The target is the U32 family peptidase C-terminal domain-containing protein from Marinimicrobium alkaliphilum.

Target sequence: QQWVAEPVAEQGGWTEVDAKNGFAVGDRLTLLTPAGNHTFTPTALRDKTGQPIERAPGSGHRVQLQLPEGCEPSMALVVREL

Starting nanobody, numbered sequentially along the chain: EVQLVESGGGLVQAGGSLGLSCSASGLTSSPYIIGWYRQAPGKQREFVARILSSGTTAYADTVKGRFTISRDNAKNTVYLQMNSLKPEDTAVYYCSSLSLDTGGYWGQGTLVTVSS

Computed backbone of the complex, before any changes:
């Protein structure tokens, strides 16, 4: 596992994350929470302005992704499965 | 093994203030988050506040402006200052942690009762 993102906000069905390492549409990601973990594969990413992108740049960038239904990311970390 | 110990709970009148603390041990140097959830009788546990390792905070809408989460890195302790308390804030308050290395943990809980 590699730490790739940290959720910071929710808006309009999108979760804004602070990217820590690069990741892309199609990567196998896991949302870690105190209540359990949820593995998913993002089908869409957006940059901080809401424009579609295929890859999140590394550290220092805000990107948006969609989480599976039922996820609660108020206290969470995102990792990429290797 | 991660251990989280809450303290500071008690009985307080509406409009009053109360400070909670969470002493953490067993957390590694990996990135981690510490926060607070609460559970009122007959209700599901709900998010209250959390603080990232960067110091960035977030709050549930129901507590914004009244509660403040803070951290003392030297003591591995996280605090929840609760002001302008309402009877609806009555709950067992749980400290929680999440780290890449150890996953998620919960404290034993501390009861806060706000009387009208």
């Amino acid at each position: 596992q590699q730490w790739v993102a940290e959720p910071v906000a929710e808006q309009g069905g999108w979760t804004e994350v602070d990217a820590k390492n690069g990741f892309a549409v199609g990567d196998r990601l896991t949302l870690l929470t105190p209540a359990g973990n949820h593995t998913f594969t993002p089908t869409a990413l957006r940059d901080k302005t809401g424009q579609p992108i295929e890859r999140a740049p590394g550290s220092g960038h805000r990107v948006q992704l969609q989480l599976p239904e039922g996820c609660e990311p108020s206290m969470a970390l995102v990792v990429r499965e290797l | 093994e991660v251990q989280l110990v809450e303290s500071g709970g008690g009985l307080v009148q509406a409009g009053g203030s109360l400070g909670l603390s969470c002493s953490a041990s067993g957390l590694t140097s990996s990135p981690y988050i510490i926060g607070w959830y609460r559970q009122a009788p007959g209700k599901q546990r709900e998010f209250v506040a959390r603080i990232l390792s960067s110091g960035t905070t977030a709050y549930a809408d129901t507590v914004k402006g009244r509660f403040t989460i803070s951290r003392d890195n030297a003591k591995n302790t996280v605090y929840l200052q609760m002001n302008s308390l309402k009877p609806e804030d009555t709950a067992v308050y749980y400290c929680s942690s999440l780290s890449l290395d150890t996953g998620g943990y919960w404290g034993q809980g501390t009861l806060v009762t706000v009387s009208s």

All structures and effects described here were computed rather than measured, with each predicted complex judged at its binding interface.

R50L, in the nanobody's CDR2, made the modelled interaction much weaker than in the starting design. Arg50 had hydrogen-bonded to the backbone of target Ser74 and rested against target Met75, whereas the mutant had no reliable pose. Leucine cannot make that side-chain bond, which may have mattered while the rest of the interface was unchanged.

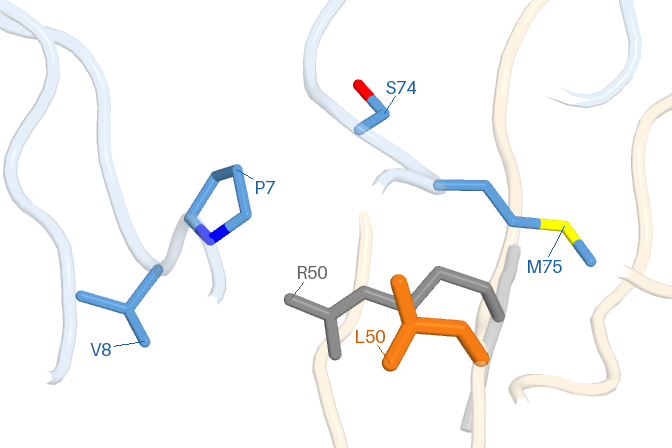
R50L near target Ser74 and Met75, with the old side chain gray, the new one orange and target residues blue, as in the other close-ups. Dashes in these pictures mark polar contacts in a single prediction; the discussion ignores those that don't recur across predictions.

P31R/I33T/R50Q/L100F was far inferior to the starting design by the score. In the binder, Pro31 had touched target Trp3, Ile33 had covered target Met75, Ala76 and Leu77, and Leu100 had met target Trp3 and Leu77. All three changed along with Arg50, and the mutant could not be placed confidently, so no single substitution could be blamed.

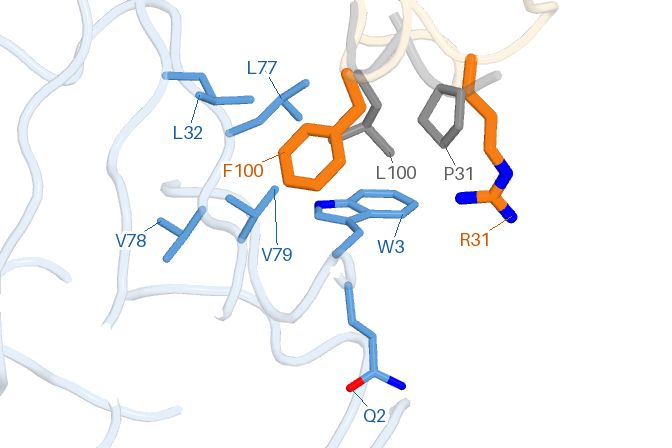
L100F and P31R laid onto the earlier pose, near target Trp3, Leu77 and Val79.

L52R, in CDR2, was predicted to stabilize the complex and became the incumbent. Leu52 had simply lain against target Glu6. Arg52 kept that contact and added a salt bridge to it, plus a hydrogen bond to the backbone of target Pro7. A long, positive side chain probably suited this acidic spot better than a hydrocarbon. Elsewhere, binder Tyr37 gained a hydrogen bond to target Glu72, while binder Leu98 lost contact with target Met75.

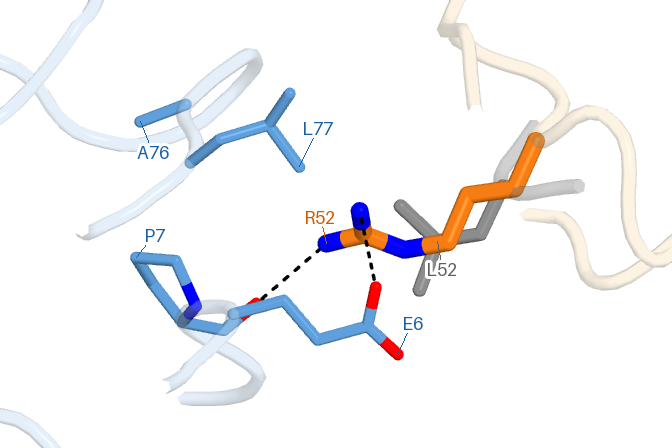
L52R beside target Glu6 and Pro7.

With I34Y/R52Y/S97R/S99K, the modelled interaction became much weaker, and no dependable pose emerged. Tyrosine could not reproduce the salt bridge from binder Arg52 to target Glu6. The other three substitutions put larger side chains where the binder had only grazed target Pro34, Met75 and Leu77, so crowding may also have contributed.

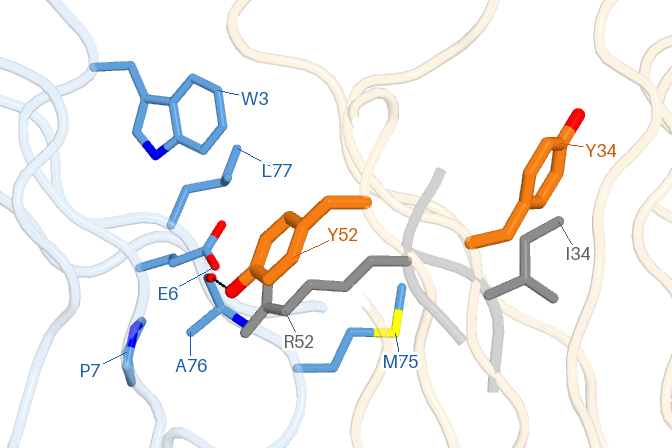
R52Y and I34Y with target Glu6, Pro7 and Met75.

P31Y, in CDR1, left the score essentially unchanged, and the incumbent stayed. Tyr31 lay against target Trp3 as proline had, and added a hydrogen bond to target Glu6. Binder Leu98 regained target Met75, but binder Ile33 lost target Ala76 and the bond from binder Tyr37 to target Glu72 disappeared. The gains and losses may have cancelled.

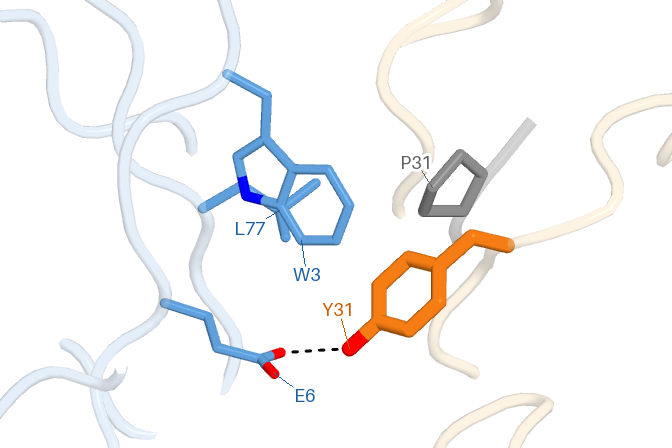
P31Y beside target Trp3 and Glu6.

I34M was predicted to destabilize the complex greatly. Both side chains only brushed target Met75, but their neighbours' contacts differed. Binder Tyr32 now engaged target Trp3 and Glu6, while binder Pro31, Ile33 and Tyr37 lost their contacts with target Trp3, Ala76 and Glu72, respectively. This suggested that Ile34 helped position CDR1.

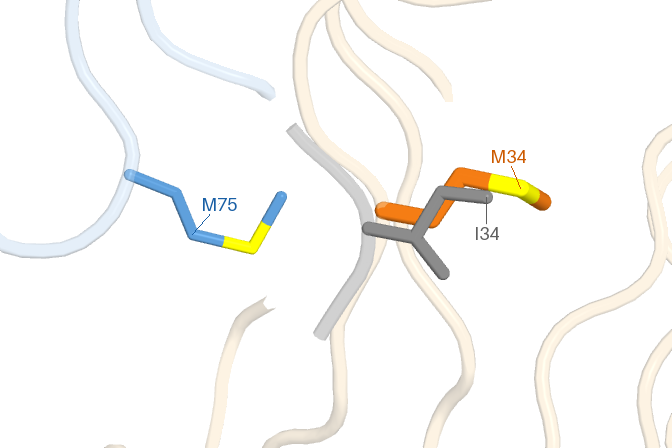
I34M near target Met75.

G35F scored far below the incumbent. Binder Gly35 had been just within reach of target Met75, and the phenylalanine mutant had no trustworthy pose. Glycine has no side chain, and there was probably too little room here for an aromatic ring.

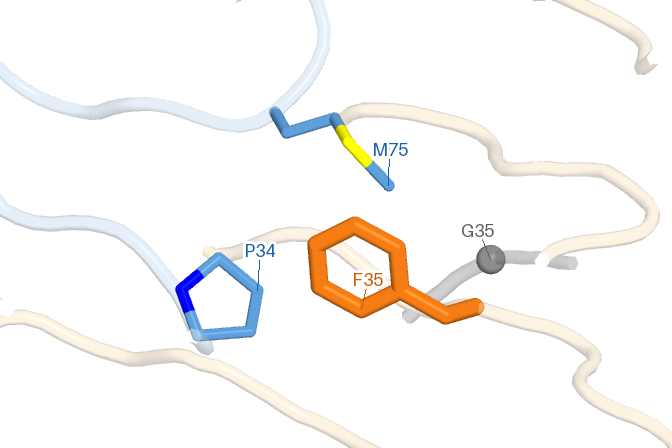
G35F near target Pro34 and Met75.

T102L, in CDR3, strengthened the modelled interaction, and this mutant became the incumbent, carrying Arg52 with it. Neither threonine nor leucine made a persistent contact with the target, so the contacts did not explain the gain. An indirect effect on the loop's shape was one possibility.

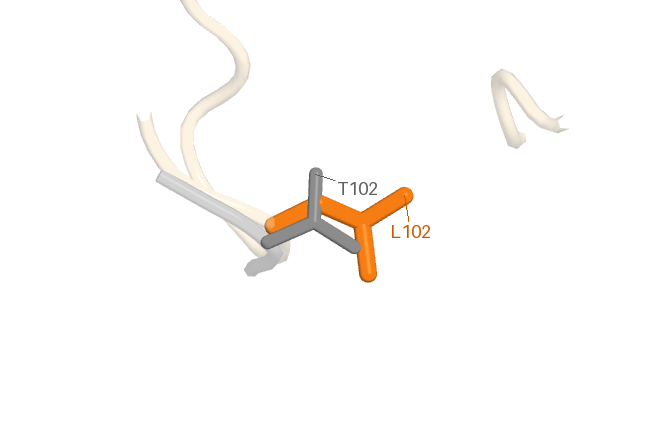
T102L, with no target residue close enough to be drawn.

I33L was inferior by the score and was not kept. Binder Leu33 still met target Met75 and Leu77 but no longer reached Ala76. Binder Ser96 gained target Pro34 and binder Leu98 regained target Met75, apparently without compensating. Leucine branches farther from the backbone than isoleucine, and that shape may have fitted less well with these particular neighbours.

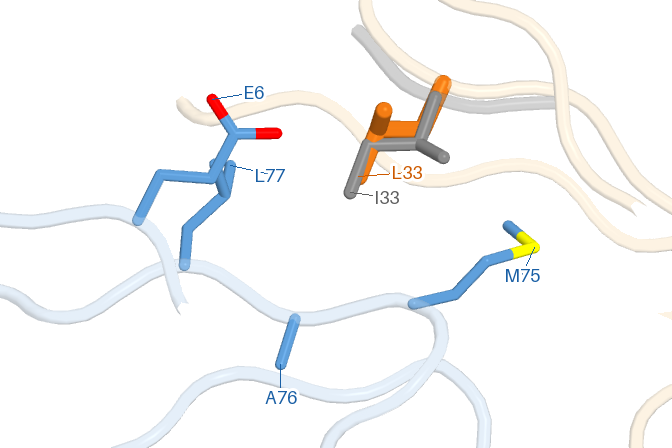
I33L against target Met75, Ala76 and Leu77.

P31Y/I33L/R50L/L100V was predicted to stabilize the complex and became the incumbent. Binder Tyr31 lay against target Trp3 and Glu6 and hydrogen-bonded to the latter. Binder Val100 kept leucine's contacts with target Trp3 and Leu77 and added Val79. Binder Leu33 lost target Ala76, and Leu50 touched only target Met75, as Arg50 had by this stage. Binder Leu98 regained target Met75, while binder Arg52 lost its bond to target Pro7.

Three of these substitutions had been neutral or harmful when tried alone on earlier designs. L100V was never isolated, so it could not take the credit. The result suggested that each side chain's value depended on its surroundings.

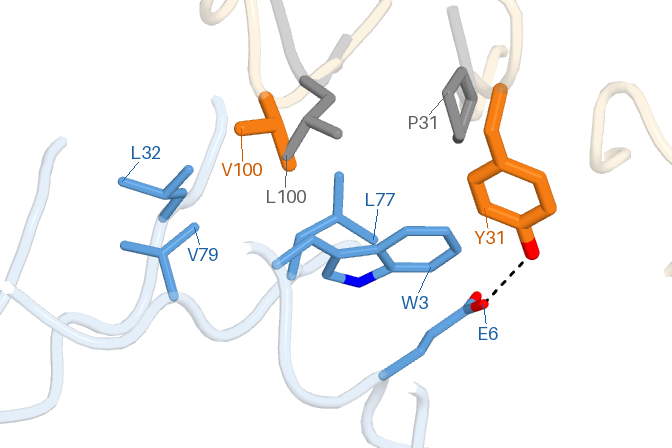
L100V and P31Y with target Trp3, Glu6, Leu77 and Val79.

Y31R greatly weakened the modelled interaction and left the pose uncertain. Binder Tyr31 had offered a ring to target Trp3 and a hydrogen bond to target Glu6. Arginine could in principle pair with that glutamate, but a positive charge was apparently no replacement for the ring and hydroxyl.

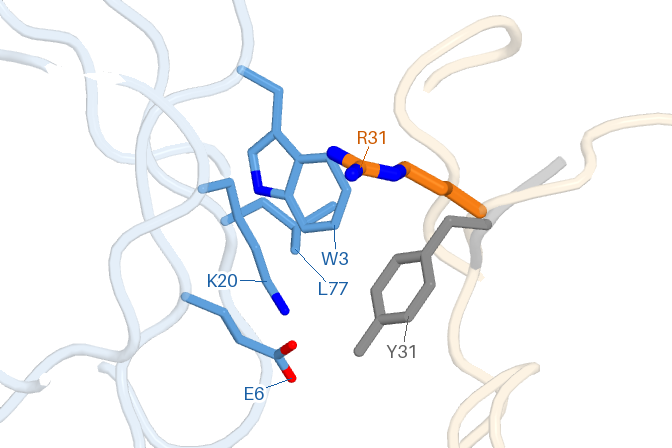
Y31R laid onto the earlier pose, near target Trp3, Glu6 and Lys20.

For L33M/R52P/S97P/G104L, the prediction was a far less stable complex, with no convincing pose. The mutant removed the binder's salt bridge to target Glu6 and altered its contact with target Met75 and Leu77. Adding two prolines and replacing a glycine could also have restricted the backbone, but these effects could not be separated.

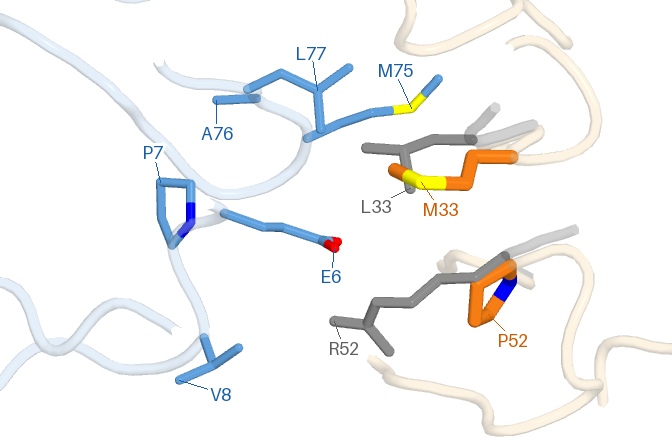
L33M and R52P laid onto the earlier pose, near target Glu6, Met75 and Leu77.

L33Y/G35V/L98A/S99W was much inferior by the score, and the nanobody moved to a different pose. Binder Tyr33 now met target Val25 and Glu54 and hydrogen-bonded to the backbone of target Thr43, which binder Val35 also touched. Binder Ala98 and Trp99 only skimmed target Pro52. Shrinking Leu98, with its broad hydrophobic contact, while enlarging three other residues plausibly spoiled the original fit.

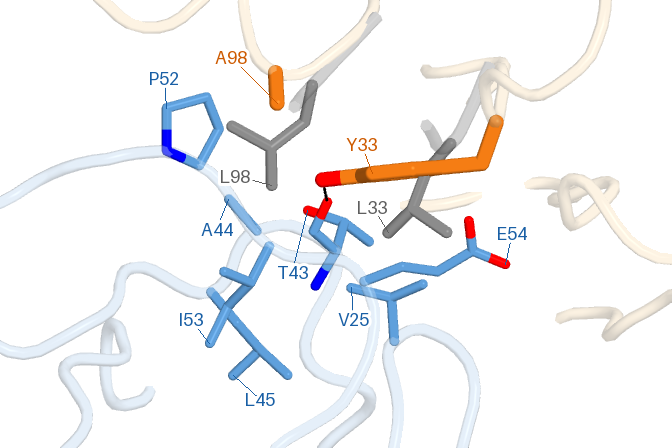
L33Y and L98A near target Val25, Thr43, Pro52 and Glu54, with the old binder laid onto the new pose.

R52S made the modelled interaction weaker. Binder Arg52 had lain along target Glu6 and formed a salt bridge with it, whereas the short, neutral serine made no lasting target contact. Together with the earlier gain over leucine, this pointed to a need for both reach and positive charge.

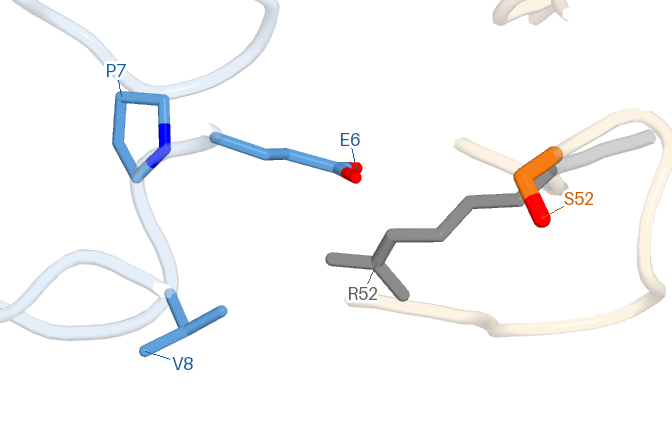
R52S near target Glu6, Pro7 and Val8.

Y31M was predicted to destabilize the complex. Binder Met31 still touched target Trp3 but lost both the packing and the hydrogen bond with target Glu6. Methionine offers a nonpolar surface without a hydrogen-bond donor, so it seemed to do only part of tyrosine's job.

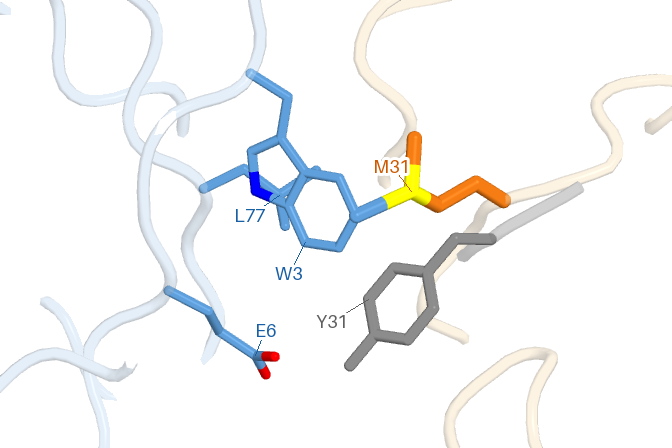
Y31M beside target Trp3 and Glu6.

L98V, in CDR3, fell far short of the incumbent by the score. Binder Leu98 had contacted target Leu32, Thr33, Pro34, Met75, Ala76 and Leu77. Valine kept all but Ala76, and binder Tyr31 also stopped packing against target Glu6. One carbon shorter and branched nearer the backbone, valine probably filled this largely hydrophobic site less snugly.

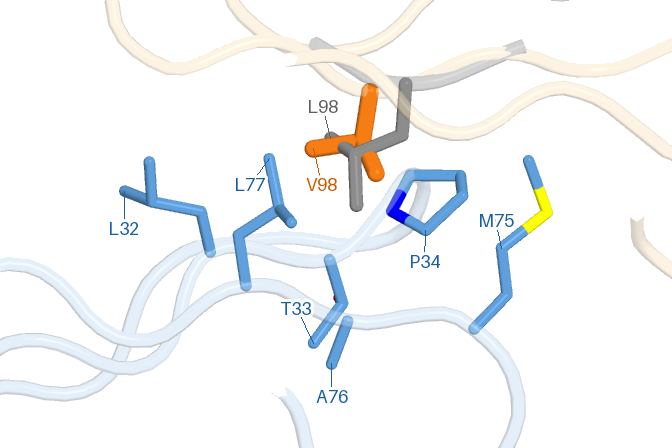
L98V among target Leu32, Thr33, Pro34, Met75, Ala76 and Leu77.

L50I/R52T/S96N/L98N left the modelled interaction much weaker, and the binder had no well-defined placement. The mutant put a polar amide at the hydrophobic site of Leu98, removed the charge facing target Glu6, and changed two residues near target Met75. Either of the first two changes could have been costly, though this mutant isolated neither.

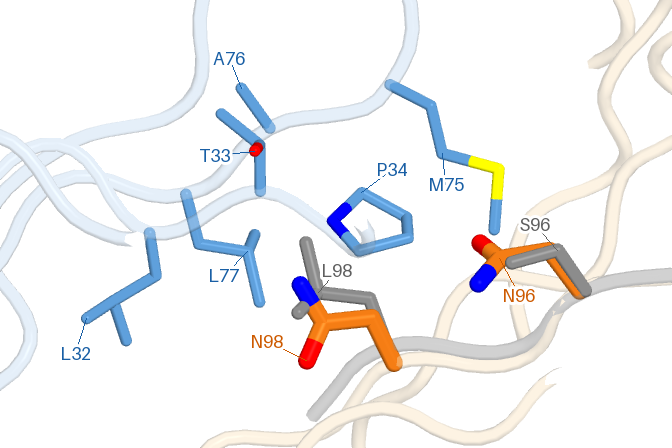
L98N and S96N laid onto the earlier pose, near target Pro34, Met75 and Leu77.

Y31L/L33V/S96I/S99T was predicted to destabilize the complex severely and gave no credible pose. It removed the binder hydroxyl that had bonded to target Glu6 and shortened the side chain covering target Met75 and Leu77. Two peripheral serines also became bulkier, branched residues, leaving the individual contributions unclear.

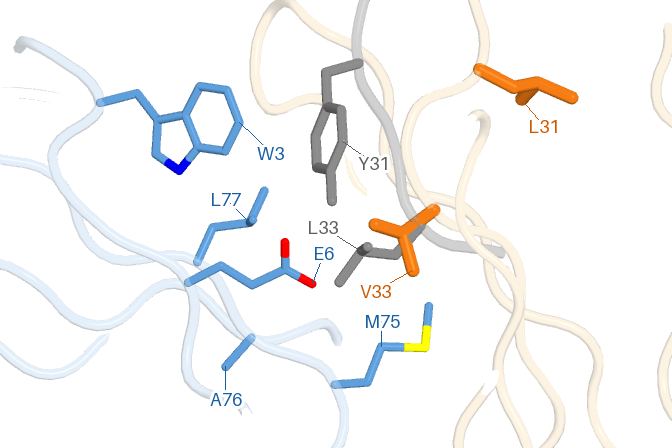
L33V and Y31L laid onto the earlier pose, near target Trp3, Glu6, Met75 and Leu77.

Y31L alone was far inferior to the incumbent by the score. Like methionine, binder Leu31 retained target Trp3 but lost target Glu6, again suggesting that tyrosine's reach and hydroxyl mattered in this background. The contacts did not explain why leucine fared worse than methionine.

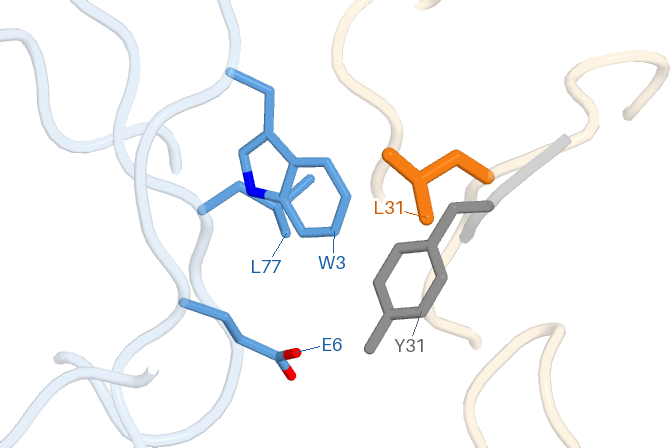
Y31L beside target Trp3 and Glu6.

The best design overall was therefore P31Y/I33L/R50L/L52R/L100V/T102L. It had a confidently predicted interface and a much stronger modelled interaction than the starting nanobody.

Final sequence: EVQLVESGGGLVQAGGSLGLSCSASGLTSSYYLIGWYRQAPGKQREFVALIRSSGTTAYADTVKGRFTISRDNAKNTVYLQMNSLKPEDTAVYYCSSLSVDLGGYWGQGTLVTVSS

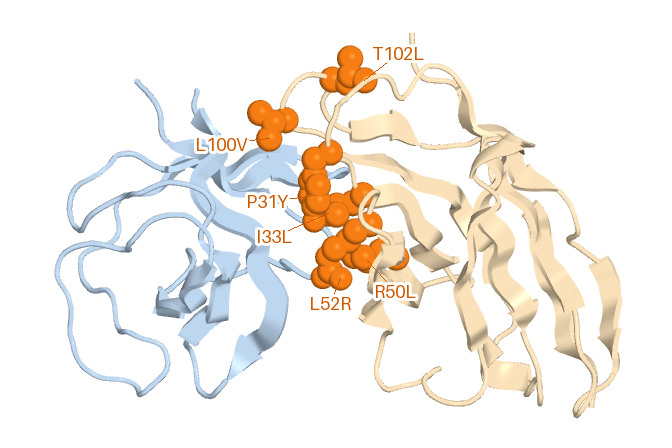
The whole final complex, with the target pale blue, the binder pale orange and side chains that differ from the start as orange spheres.

The predictions favored a binder that covered the target's hydrophobic patch around Pro34, Met75 and Leu77 with closely fitting side chains. Binder Leu98 was central, and even valine was a poor replacement. Around it, binder Leu33, Tyr37, Phe47 and Leu50 all met target Met75, Val100 reached target Trp3, Leu77 and Val79, and Trp106 lay against target Pro34 and hydrogen-bonded to its backbone. At target Glu6, the predictions favored a long, positive side chain at binder position 52 and, in the final background, a tyrosine at 31 that also touched target Trp3. Leucine was preferred over threonine at 102, for no evident reason.

The changes to avoid, by the same predictions, were shortening Leu98, removing the charge of Arg52, swapping Tyr31 for arginine, methionine or leucine, replacing Ile34 with methionine, and putting a bulky ring at Gly35. Leucines at binder positions 33 and 50 were favored only as part of the combination with Tyr31 and Val100, and neither helped when introduced alone.